# Designing a minibinder against MoeZ

The chosen site on MoeZ, a putative adenylyltransferase/sulfurtransferase from Alphaproteobacteria, posed a mixed chemical problem. Its strands offered backbone groups in need of hydrogen bonds, its helices presented nonpolar side chains, and charged residues lay close to both. A 63-residue minibinder had to accommodate all of these at once.

Target sequence: MSLSNLQRQVIHDSGTIGEKKVASAAAAVRRINPHVAVETHDLRLGADNAAALVATYDIVVDGSDNFTTRYLLADVCAAERRPLVSAAIGAFDGSLTVLTPYETDAAGRPNPGYRDLFPEPPPAGTVPTCAEAGVIGVLPGILGSLQAMEVIKLVCGIGEPLVGRLLLVDALSMRFETIRYKARRTAAESA

Starting binder: SNKFLFVFVEAKGSGPQIKILLISDDDDGDDLLVAVSFPKQSLKNAVNGDDDDDEFVLRFEFS

Co-folded model of the target and the binder:
């Protein structure tokens, strides 16, 4: 079996009856590679714990399907000066961007943050979640692999991370478009 | 269904670790928090082709 086939497999494990979902995910990773260090956090992410948690990591990857978590992580990662690789998935489409608003571009302008792209979450109950609307099953794999590539670019200092750029994926047409977006705040306000 | 797929990085060598926090949702809509760490040099070696014949092994999957 090639590594590409392993990358497409969804890990399910019903043999861990009664265990928390975080423990089941960690066990699945260890079965594939017993040398990967895996840590789980059995907690609900909130304003009272997110900063301390995020500060212990180099990079945060957000694939959550709720606006509360997305905006919380965007705010906390900005304050803690941690890169955030943020993806969102719709029924047949997805988006991906990298957020480092605590840095500046080559012109000395602040890099944009999540709220420069999406200033406010939609009112509660007006936009269905991915669980409510449904998502074609291959799309999370596509967006997750793209997120991993952004992590590689950040760690290895290669290529061009999606900072100030939003990748839009239309899976039905297989069209990929990149839209530029800018910080609304000035450098003085960011400092 | 919320799933993470991790393809391992061959852990050859030592040195500074890269720690990544992944956030997804579980089947009940609660946050699913998983962290992975690996030697930074292992990833650089895989990108440069300096390691074994193993291909890239870092992958995320969520929903």
């Amino acid at each position: 079996m090639s590594l590409s086939n392993l990358q497409r497999q969804v890990i399910h494990d019903s043999g861990t009856i009664g265990e928390k979902k975080v423990a089941s995910a960690a066990a699945a990773v260890r079965r594939i590679n017993p040398h990967v260090a895996v840590e789980t956090h059995d907690l609900r992410l909130g304003a009272d714990n997110a900063a301390a948690l995020v500060a212990t990591y180099d990079i945060v990857v957000d694939g959550s399907d709720n606006f509360t978590t997305r905006y919380l992580l965007a705010d906390v990662c900005a304050a803690e000066r941690r890169p955030l690789v943020s993806a969102a998935i719709g029924a047949f489409d997805g988006s991906l961007t990298v957020l480092t608003p605590y840095e500046t571009d080559a012109a000395g302008r602040p890099n944009p943050g999540y709220r420069d792209l999406f200033p406010e979450p939609p009112p509660a109950g007006t936009v269905p979640t991915c669980a409510e609307a449904g998502v074609i099953g291959v799309l999370p794999g596509i967006l997750g692999s793209l997120q991993a590539m952004e992590v590689i670019k950040l760690v290895c200092g290669i290529g061009e991370p999606l900072v100030g750029r939003l990748l839009l994926v239309d899976a039905l047409s297989m069209r990929f478009e990149t839209i530029r977006y800018k910080a609304r705040r000035t450098a003085a306000e960011s400092a | 269904s919320n799933k993470f797929l991790f393809v391992f990085v061959e852990a050859k060598g030592s040195g500074p670790q890269i720690k990544i926090l992944l956030i997804s949702d579980d089947d009940d809509g609660d946050d699913l928090l998983v962290a992975v760490s690996f030697p930074k040099q292992s990833l650089k070696n895989a990108v440069n082709g300096d390691d074994d014949d193993d291909e890239f092994v870092l992958r995320f999957e969520f929903s």

All structures and outcomes here came from computational predictions of the interface, and none was measured. Each step made replacements in the incumbent, the best binder up to that point.

## 1. L22→S

Binder L22, on strand 2, rested against target V61. Serine there made for a much worse predicted binder, and no reliable pose emerged. The small hydroxyl side chain probably could not supply the nonpolar surface that leucine buried against valine.

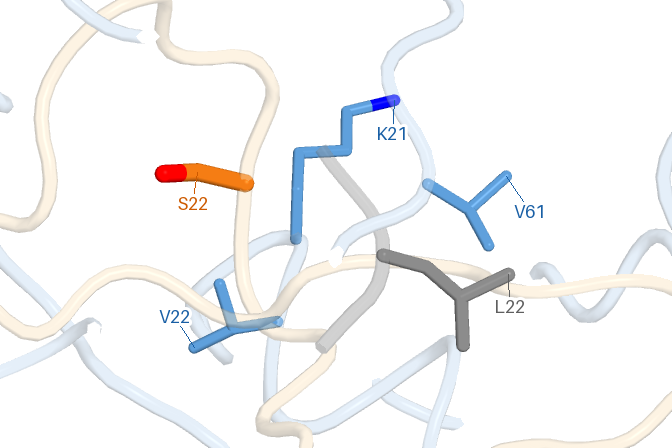
L22→S laid onto the earlier pose near target K21, V22 and V61, with the old side chain gray, the new one orange and target residues blue. Only one of the repeated predictions is pictured each time, with dashes for its possible hydrogen bonds; a bond that most other predictions lack is treated as absent in the text.

## 2. K3→E, L21→N and D30→E

Binder K3, in a loop, had no lasting contact. L21 on strand 2 touched target L53 and Y57 while pairing its backbone with I59 and V61, and D30 on strand 3 formed a salt bridge with target R44.

The variant was predicted to bind far worse than the incumbent and could not be placed with confidence. A polar amide in leucine's hydrophobic seat was a plausible cause, though its effect was not isolated.

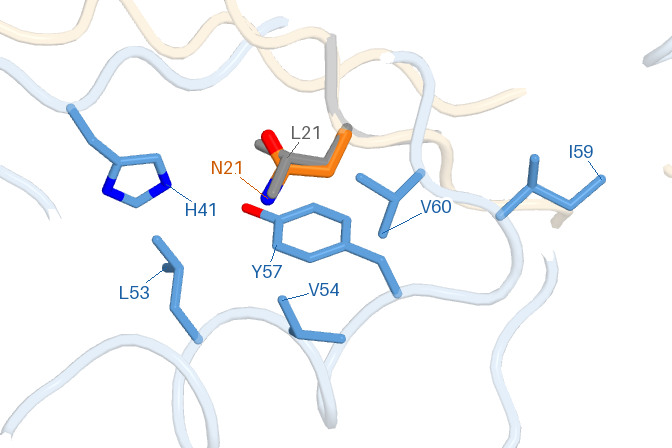
L21→N beside target L53, Y57, I59 and V60.

## 3. L21→G, L33→M and S37→M

Binder L21 still lay against target L53 and Y57. On strand 3, L33 touched target H41 and L43 and paired with the H41 backbone, while S37 paired with target A37.

The prediction flagged a large possible loss of affinity, with no dependable pose. Glycine removes side-chain packing and favors strands poorly, but either methionine could also have contributed.

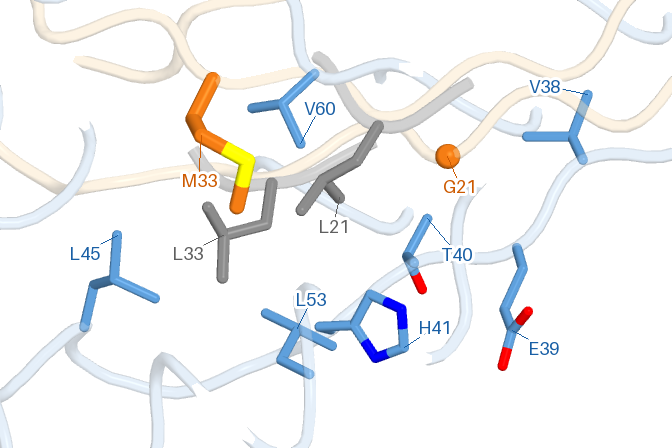
L33→M and L21→G laid onto the earlier pose near target H41, L45, L53 and V60.

## 4. F8→W, I23→V and A35→D

Binder F8 on strand 1 touched target I32. I23 on strand 2 met target L73 and hydrogen-bonded to the backbone of V61, G63 and S64. A35 on strand 3 paired with target E39 and lay against Y57.

Predicted affinity improved, and all three replacements were carried forward. V23 preserved the old contacts, and W8 only grazed target N33 and V36. D35 added hydrogen bonds to target H41 and Y57, which may have outweighed its nearness to the like-charged E39. No single replacement could claim the gain.

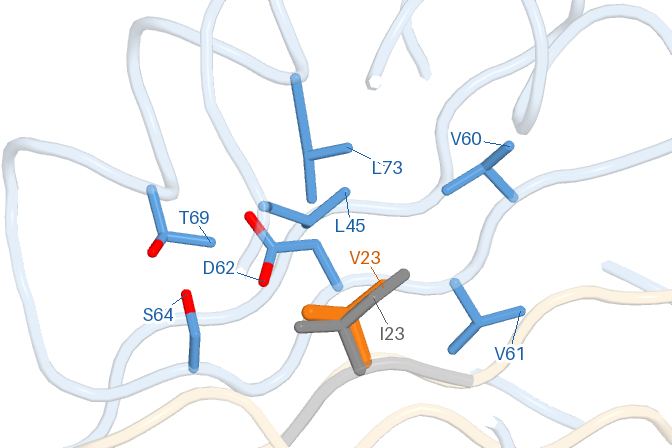
I23→V among target V61, S64, T69 and L73.

## 5. V7→L, K19→L and D27→E

Binder V7 on strand 1 brushed target V29. K19 on strand 2 lay along target Y57 and made backbone bonds with D58 and I59, while loop residue D27 formed a salt bridge with target K21.

The modelled complex was likely much looser than the incumbent's, and its geometry was uncertain. Leucine may have been a poor substitute for lysine beside an acidic residue, but this was not tested alone.

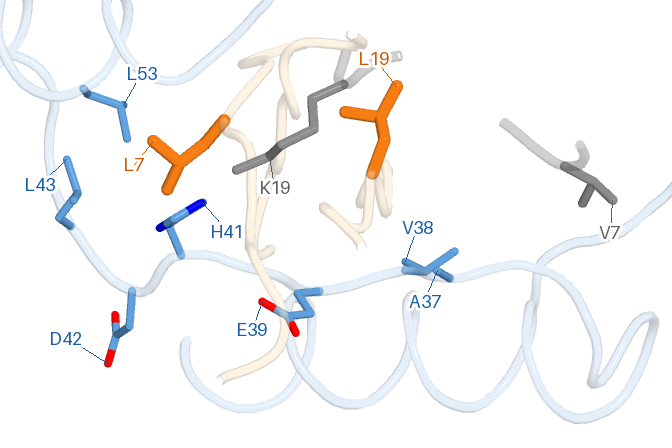
K19→L and V7→L laid onto the earlier pose, with target A37, V38, E39 and H41.

## 6. I18→V, D35→A and E61→H

Binder I18 on strand 2 touched target V155, D35 hydrogen-bonded to target H41 and Y57, and E61 on strand 4 skimmed target P140 and G141.

Against the incumbent, this set was predicted to lose heavily on binding, and it found no convincing pose. Alanine could not make aspartate's side-chain hydrogen bonds. Yet the starting binder had docked with A35, so that loss alone seemed an incomplete explanation.

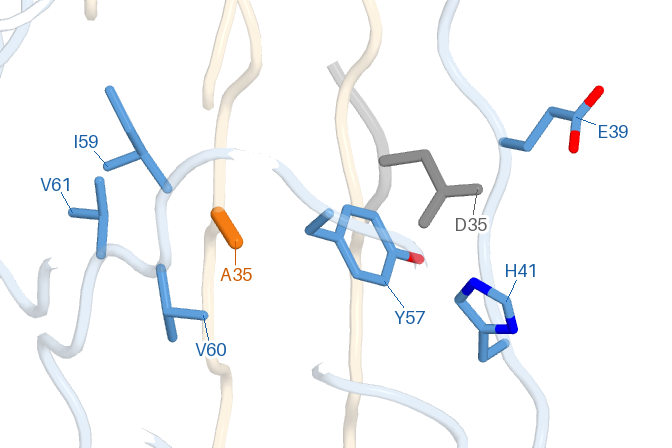
D35→A laid onto the earlier pose beside target E39, H41 and Y57.

## 7. K12→S, D35→L and V47→K

Binder K12, in a loop, had no stable partner. D35 engaged target H41 and Y57, and V47 on the helix touched target C156.

Together the replacements made for a far worse predicted binder, without a trustworthy pose. They put a hydrocarbon at a polar contact and a charge at a nonpolar one, and either mismatch could have been costly.

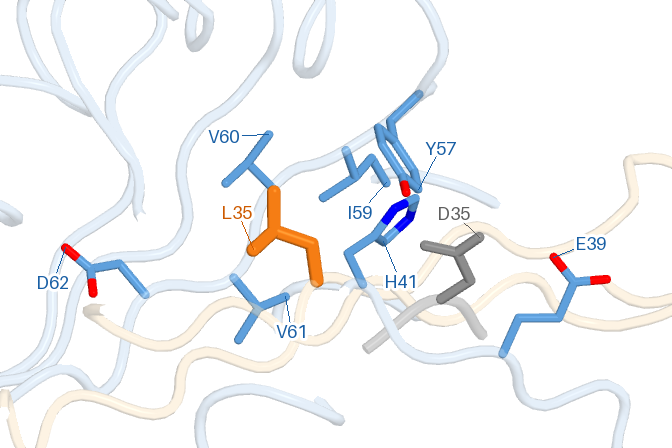
D35→L laid onto the earlier pose near target E39, H41 and Y57.

## 8. V47→F

Binder V47, against target C156, was now replaced alone. The variant was a worse predicted binder than the incumbent. Phenylalanine met target I158 instead of C156, suggesting that the ring was too bulky for valine's place and that hydrophobicity alone was insufficient.

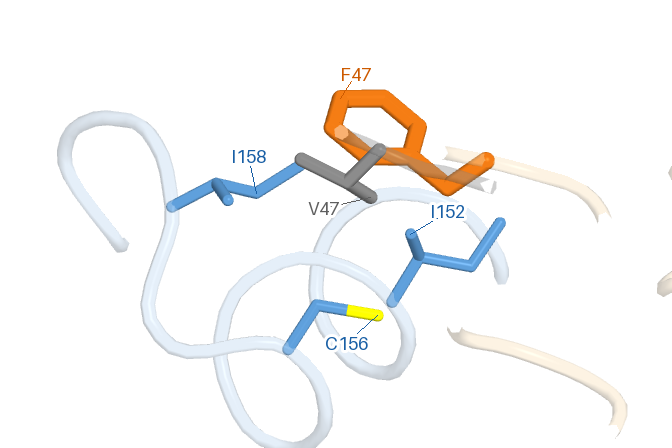
V47→F beside target I152, C156 and I158.

## 9. F6→Y, K19→Y and E61→R

Binder F6 on strand 1 lightly touched target V29, K19 lay along target Y57, and E61 grazed target P140 and G141.

The prediction flagged a possible loss of affinity. Y19 retained lysine's contacts and R61 sat more firmly on target P140 and G141, but Y6 had no steady partner and binder D35 lost its packing against target H41. These small, mixed changes did not clearly explain the result.

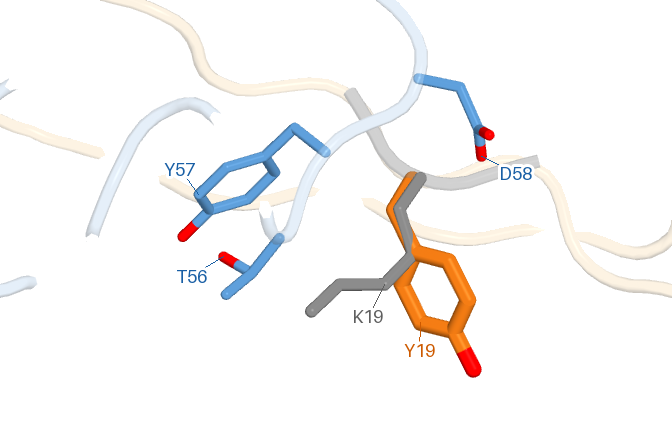
K19→Y beside target T56, Y57 and D58.

## 10. E10→R, D27→E and F62→W

Binder E10 on strand 1 brushed target N33, D27 paired its charge with target K21, and F62 on strand 4 lay over target G63 and G144.

Computed affinity rose above the incumbent's, and all three replacements were kept. The pose shifted: R10 met target Q7, E27 lost the salt bridge, and binder V7 and V9 settled against target V38 and V36. W62 spread across target V61, D62, G63, I89, P140 and Q147, hydrogen-bonding to the last. An indole offers both a broad face and a donor, which plausibly suited this partly polar surface, although its contribution was not isolated.

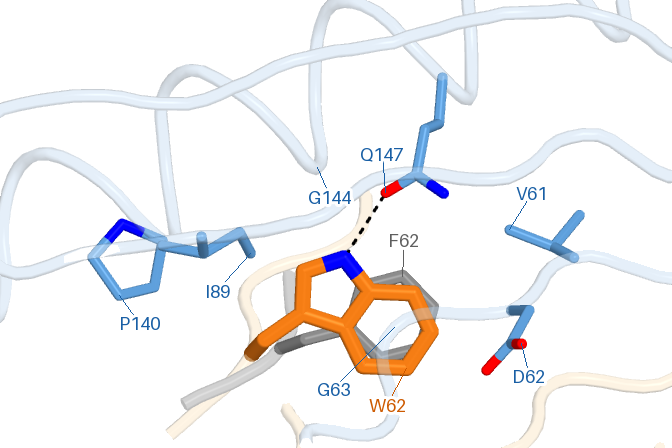
F62→W among target V61, D62, G63, I89, P140 and Q147.

## 11. A11→V, D54→F and R59→K

Binder loop residue A11 made a backbone hydrogen bond to target N33. D54, in another loop, skimmed target N5, and R59 on strand 4 skimmed target S145 and A148.

The predicted complex was likely far looser than the incumbent's. In a shifted pose, V11 touched target H35 instead of bonding to N33, F54 found no partner, and K59 only brushed target Q7. Binder V7 also left target V38, so disruption around strand 1 may have mattered.

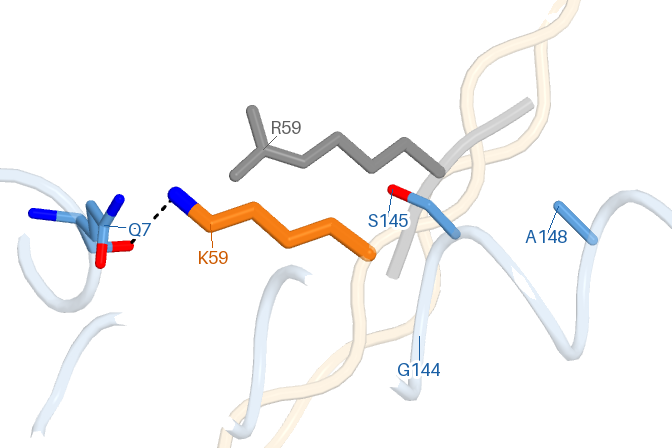
R59→K near target Q7, S145 and A148.

## 12. V9→P, I20→L and L32→A

Binder V9 on strand 1 touched target V36 and paired with the backbone of target R8. I20 on strand 2 made slight contacts, including target I59 and V151, while L32 on strand 3 had no persistent one.

This combination was predicted to lose to the incumbent on binding. The pose moved, L20 pressed closer to target I59 and V151, and A32 grazed target V22. P9 lost the backbone pairing and most of its contact with target V36. Proline lacks an amide hydrogen, so it may have disturbed the strand.

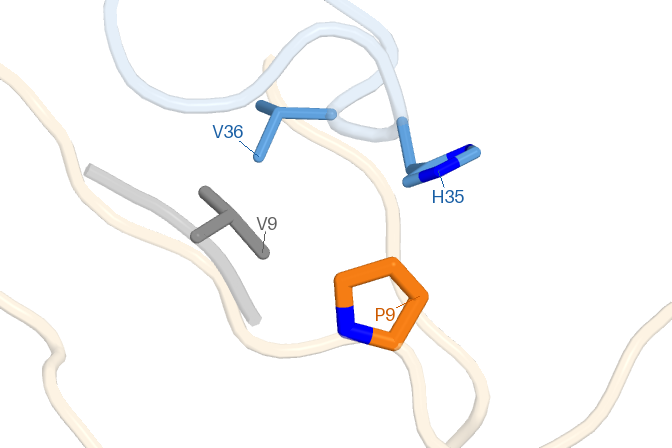
V9→P near target H35 and V36, with the old binder laid onto the new pose.

## 13. K12→P, L22→P and L58→V

Binder K12 now brushed target N5 and N33, L22 touched target V61, and L58 on strand 4 covered target A148 and V151.

These replacements made for a much worse predicted binder whose position was unresolved. Proline in the middle of strand 2 was a likely culprit, especially since serine there had also been costly. The other two replacements could not be cleared.

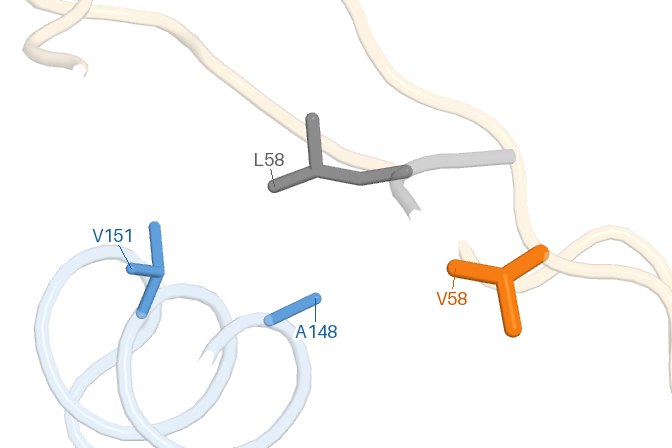
L58→V laid onto the earlier pose beside target A148 and V151.

## 14. F4→R

Binder F4, in the N-terminal loop, rested against target D13. The arginine variant was a better predicted binder and became the incumbent. R4 made no steady target contact, so the contacts did not explain the gain. A charged side chain may simply have suited this peripheral position better than an aromatic ring.

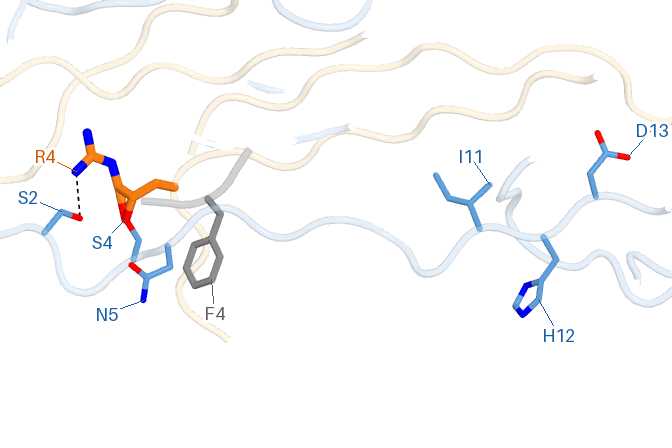
F4→R near target N5, I11, H12 and D13.

## 15. D25→N, V36→A and F60→H

Binder D25 on strand 2 touched target S64 and D65, and V36 on strand 3 met target V38. F60 on strand 4 lay among target V61, G144, Q147 and A148.

The prediction flagged a large possible drop in affinity. In the altered pose, N25 gained a hydrogen bond to target D65, but neither A36 nor H60 held a contact. Lost nonpolar packing probably outweighed the new polar bond.

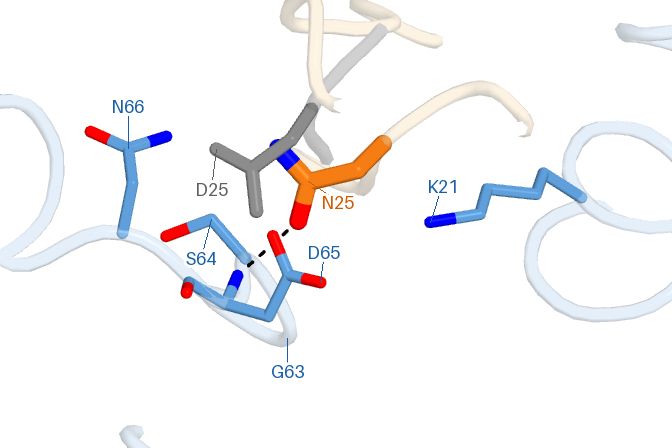
D25→N near target K21, S64, D65 and N66.

## 16. F6→Y, V9→I and P39→I

Binder F6 now had no regular partner, V9 touched target V36, and P39 on strand 3 rested on target H35.

Predicted affinity declined sharply from the incumbent's. The binder shifted, with Y6 reaching target M1, I9 only skimming target V36 and I39 losing contact. Binder V7, W8 and A11 lost contacts too, suggesting that the added bulk unsettled strand 1.

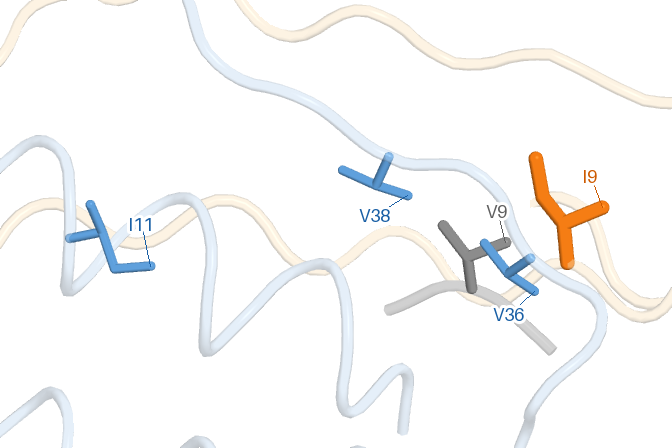
V9→I beside target I11, V36 and V38.

## 17. Q17→I, I18→V and L21→I

All three positions lay on binder strand 2. Q17 brushed target H35 and D58, I18 touched target V155, and L21 met target L53, Y57 and V60.

The modelled complex was likely much looser than the incumbent's. I17 and V18 kept their partners, whereas I21 retained its backbone pairing but lost target L53. Leucine's reach may have mattered, consistent with the asparagine and glycine variants, though position 21 was never changed alone.

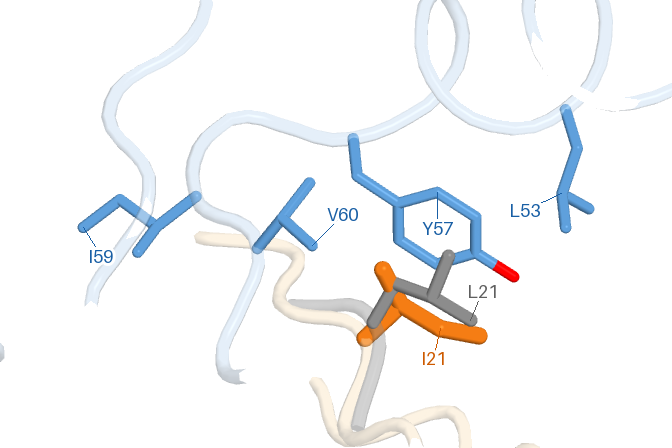
L21→I among target L53, Y57, I59 and V60.

## 18. A11→Q, D26→F and K40→L

Binder A11 bonded through its backbone to target N33, D26 on strand 2 had no steady contact, and K40 on the helix lay against target V155.

This set was predicted to lose badly to the incumbent. The pose changed and F26 reached target D42, but Q11 lost the N33 bond and L40 only grazed target V155. Binder L22 and V36 also left their partners, so one new aromatic contact apparently could not offset the wider losses.

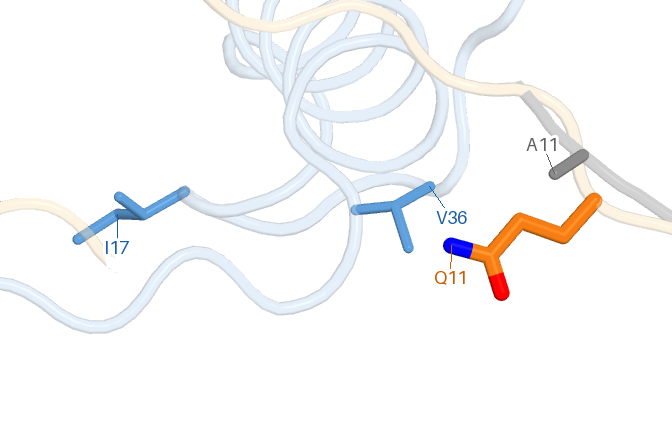
A11→Q near target I17 and V36.

## What the target asked of a binder

The best design was that of step 14, carrying F4→R, F8→W, E10→R, I23→V, D27→E, A35→D and F62→W. It was predicted to bind far better than the starting binder, with a confidently modelled interface.

Final binder: SNKRLFVWVRAKGSGPQIKILLVSDDEDGDDLLVDVSFPKQSLKNAVNGDDDDDEFVLRFEWS

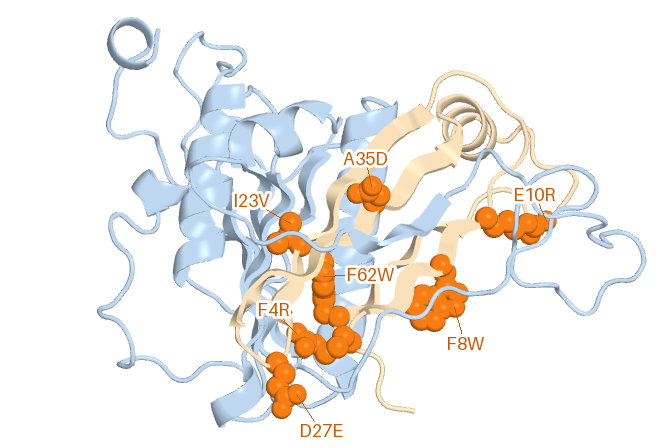
The final complex, with the target pale blue, the binder pale orange and side chains that differ from the start as orange spheres.

The predictions favored intact backbone pairing, from binder positions 19, 21 and 23 to the target's D58–S64 stretch, and from 33, 35 and 37 to target H41, E39 and A37. Around this framework they favored closely fitted nonpolar side chains: leucine at 21 and 22, valine at 9, 36 and 47, and phenylalanine at 60. The best design also had tryptophan at 62, reaching target Q147, and aspartate at 30 and 35, serving target R44 and Y57.

Single replacements argued against serine at binder position 22 and phenylalanine at 47, and for arginine at 4. Combined replacements gave less certain warnings against proline within the paired strands, larger residues at 11, and smaller or polar substitutes at the hydrophobic contacts.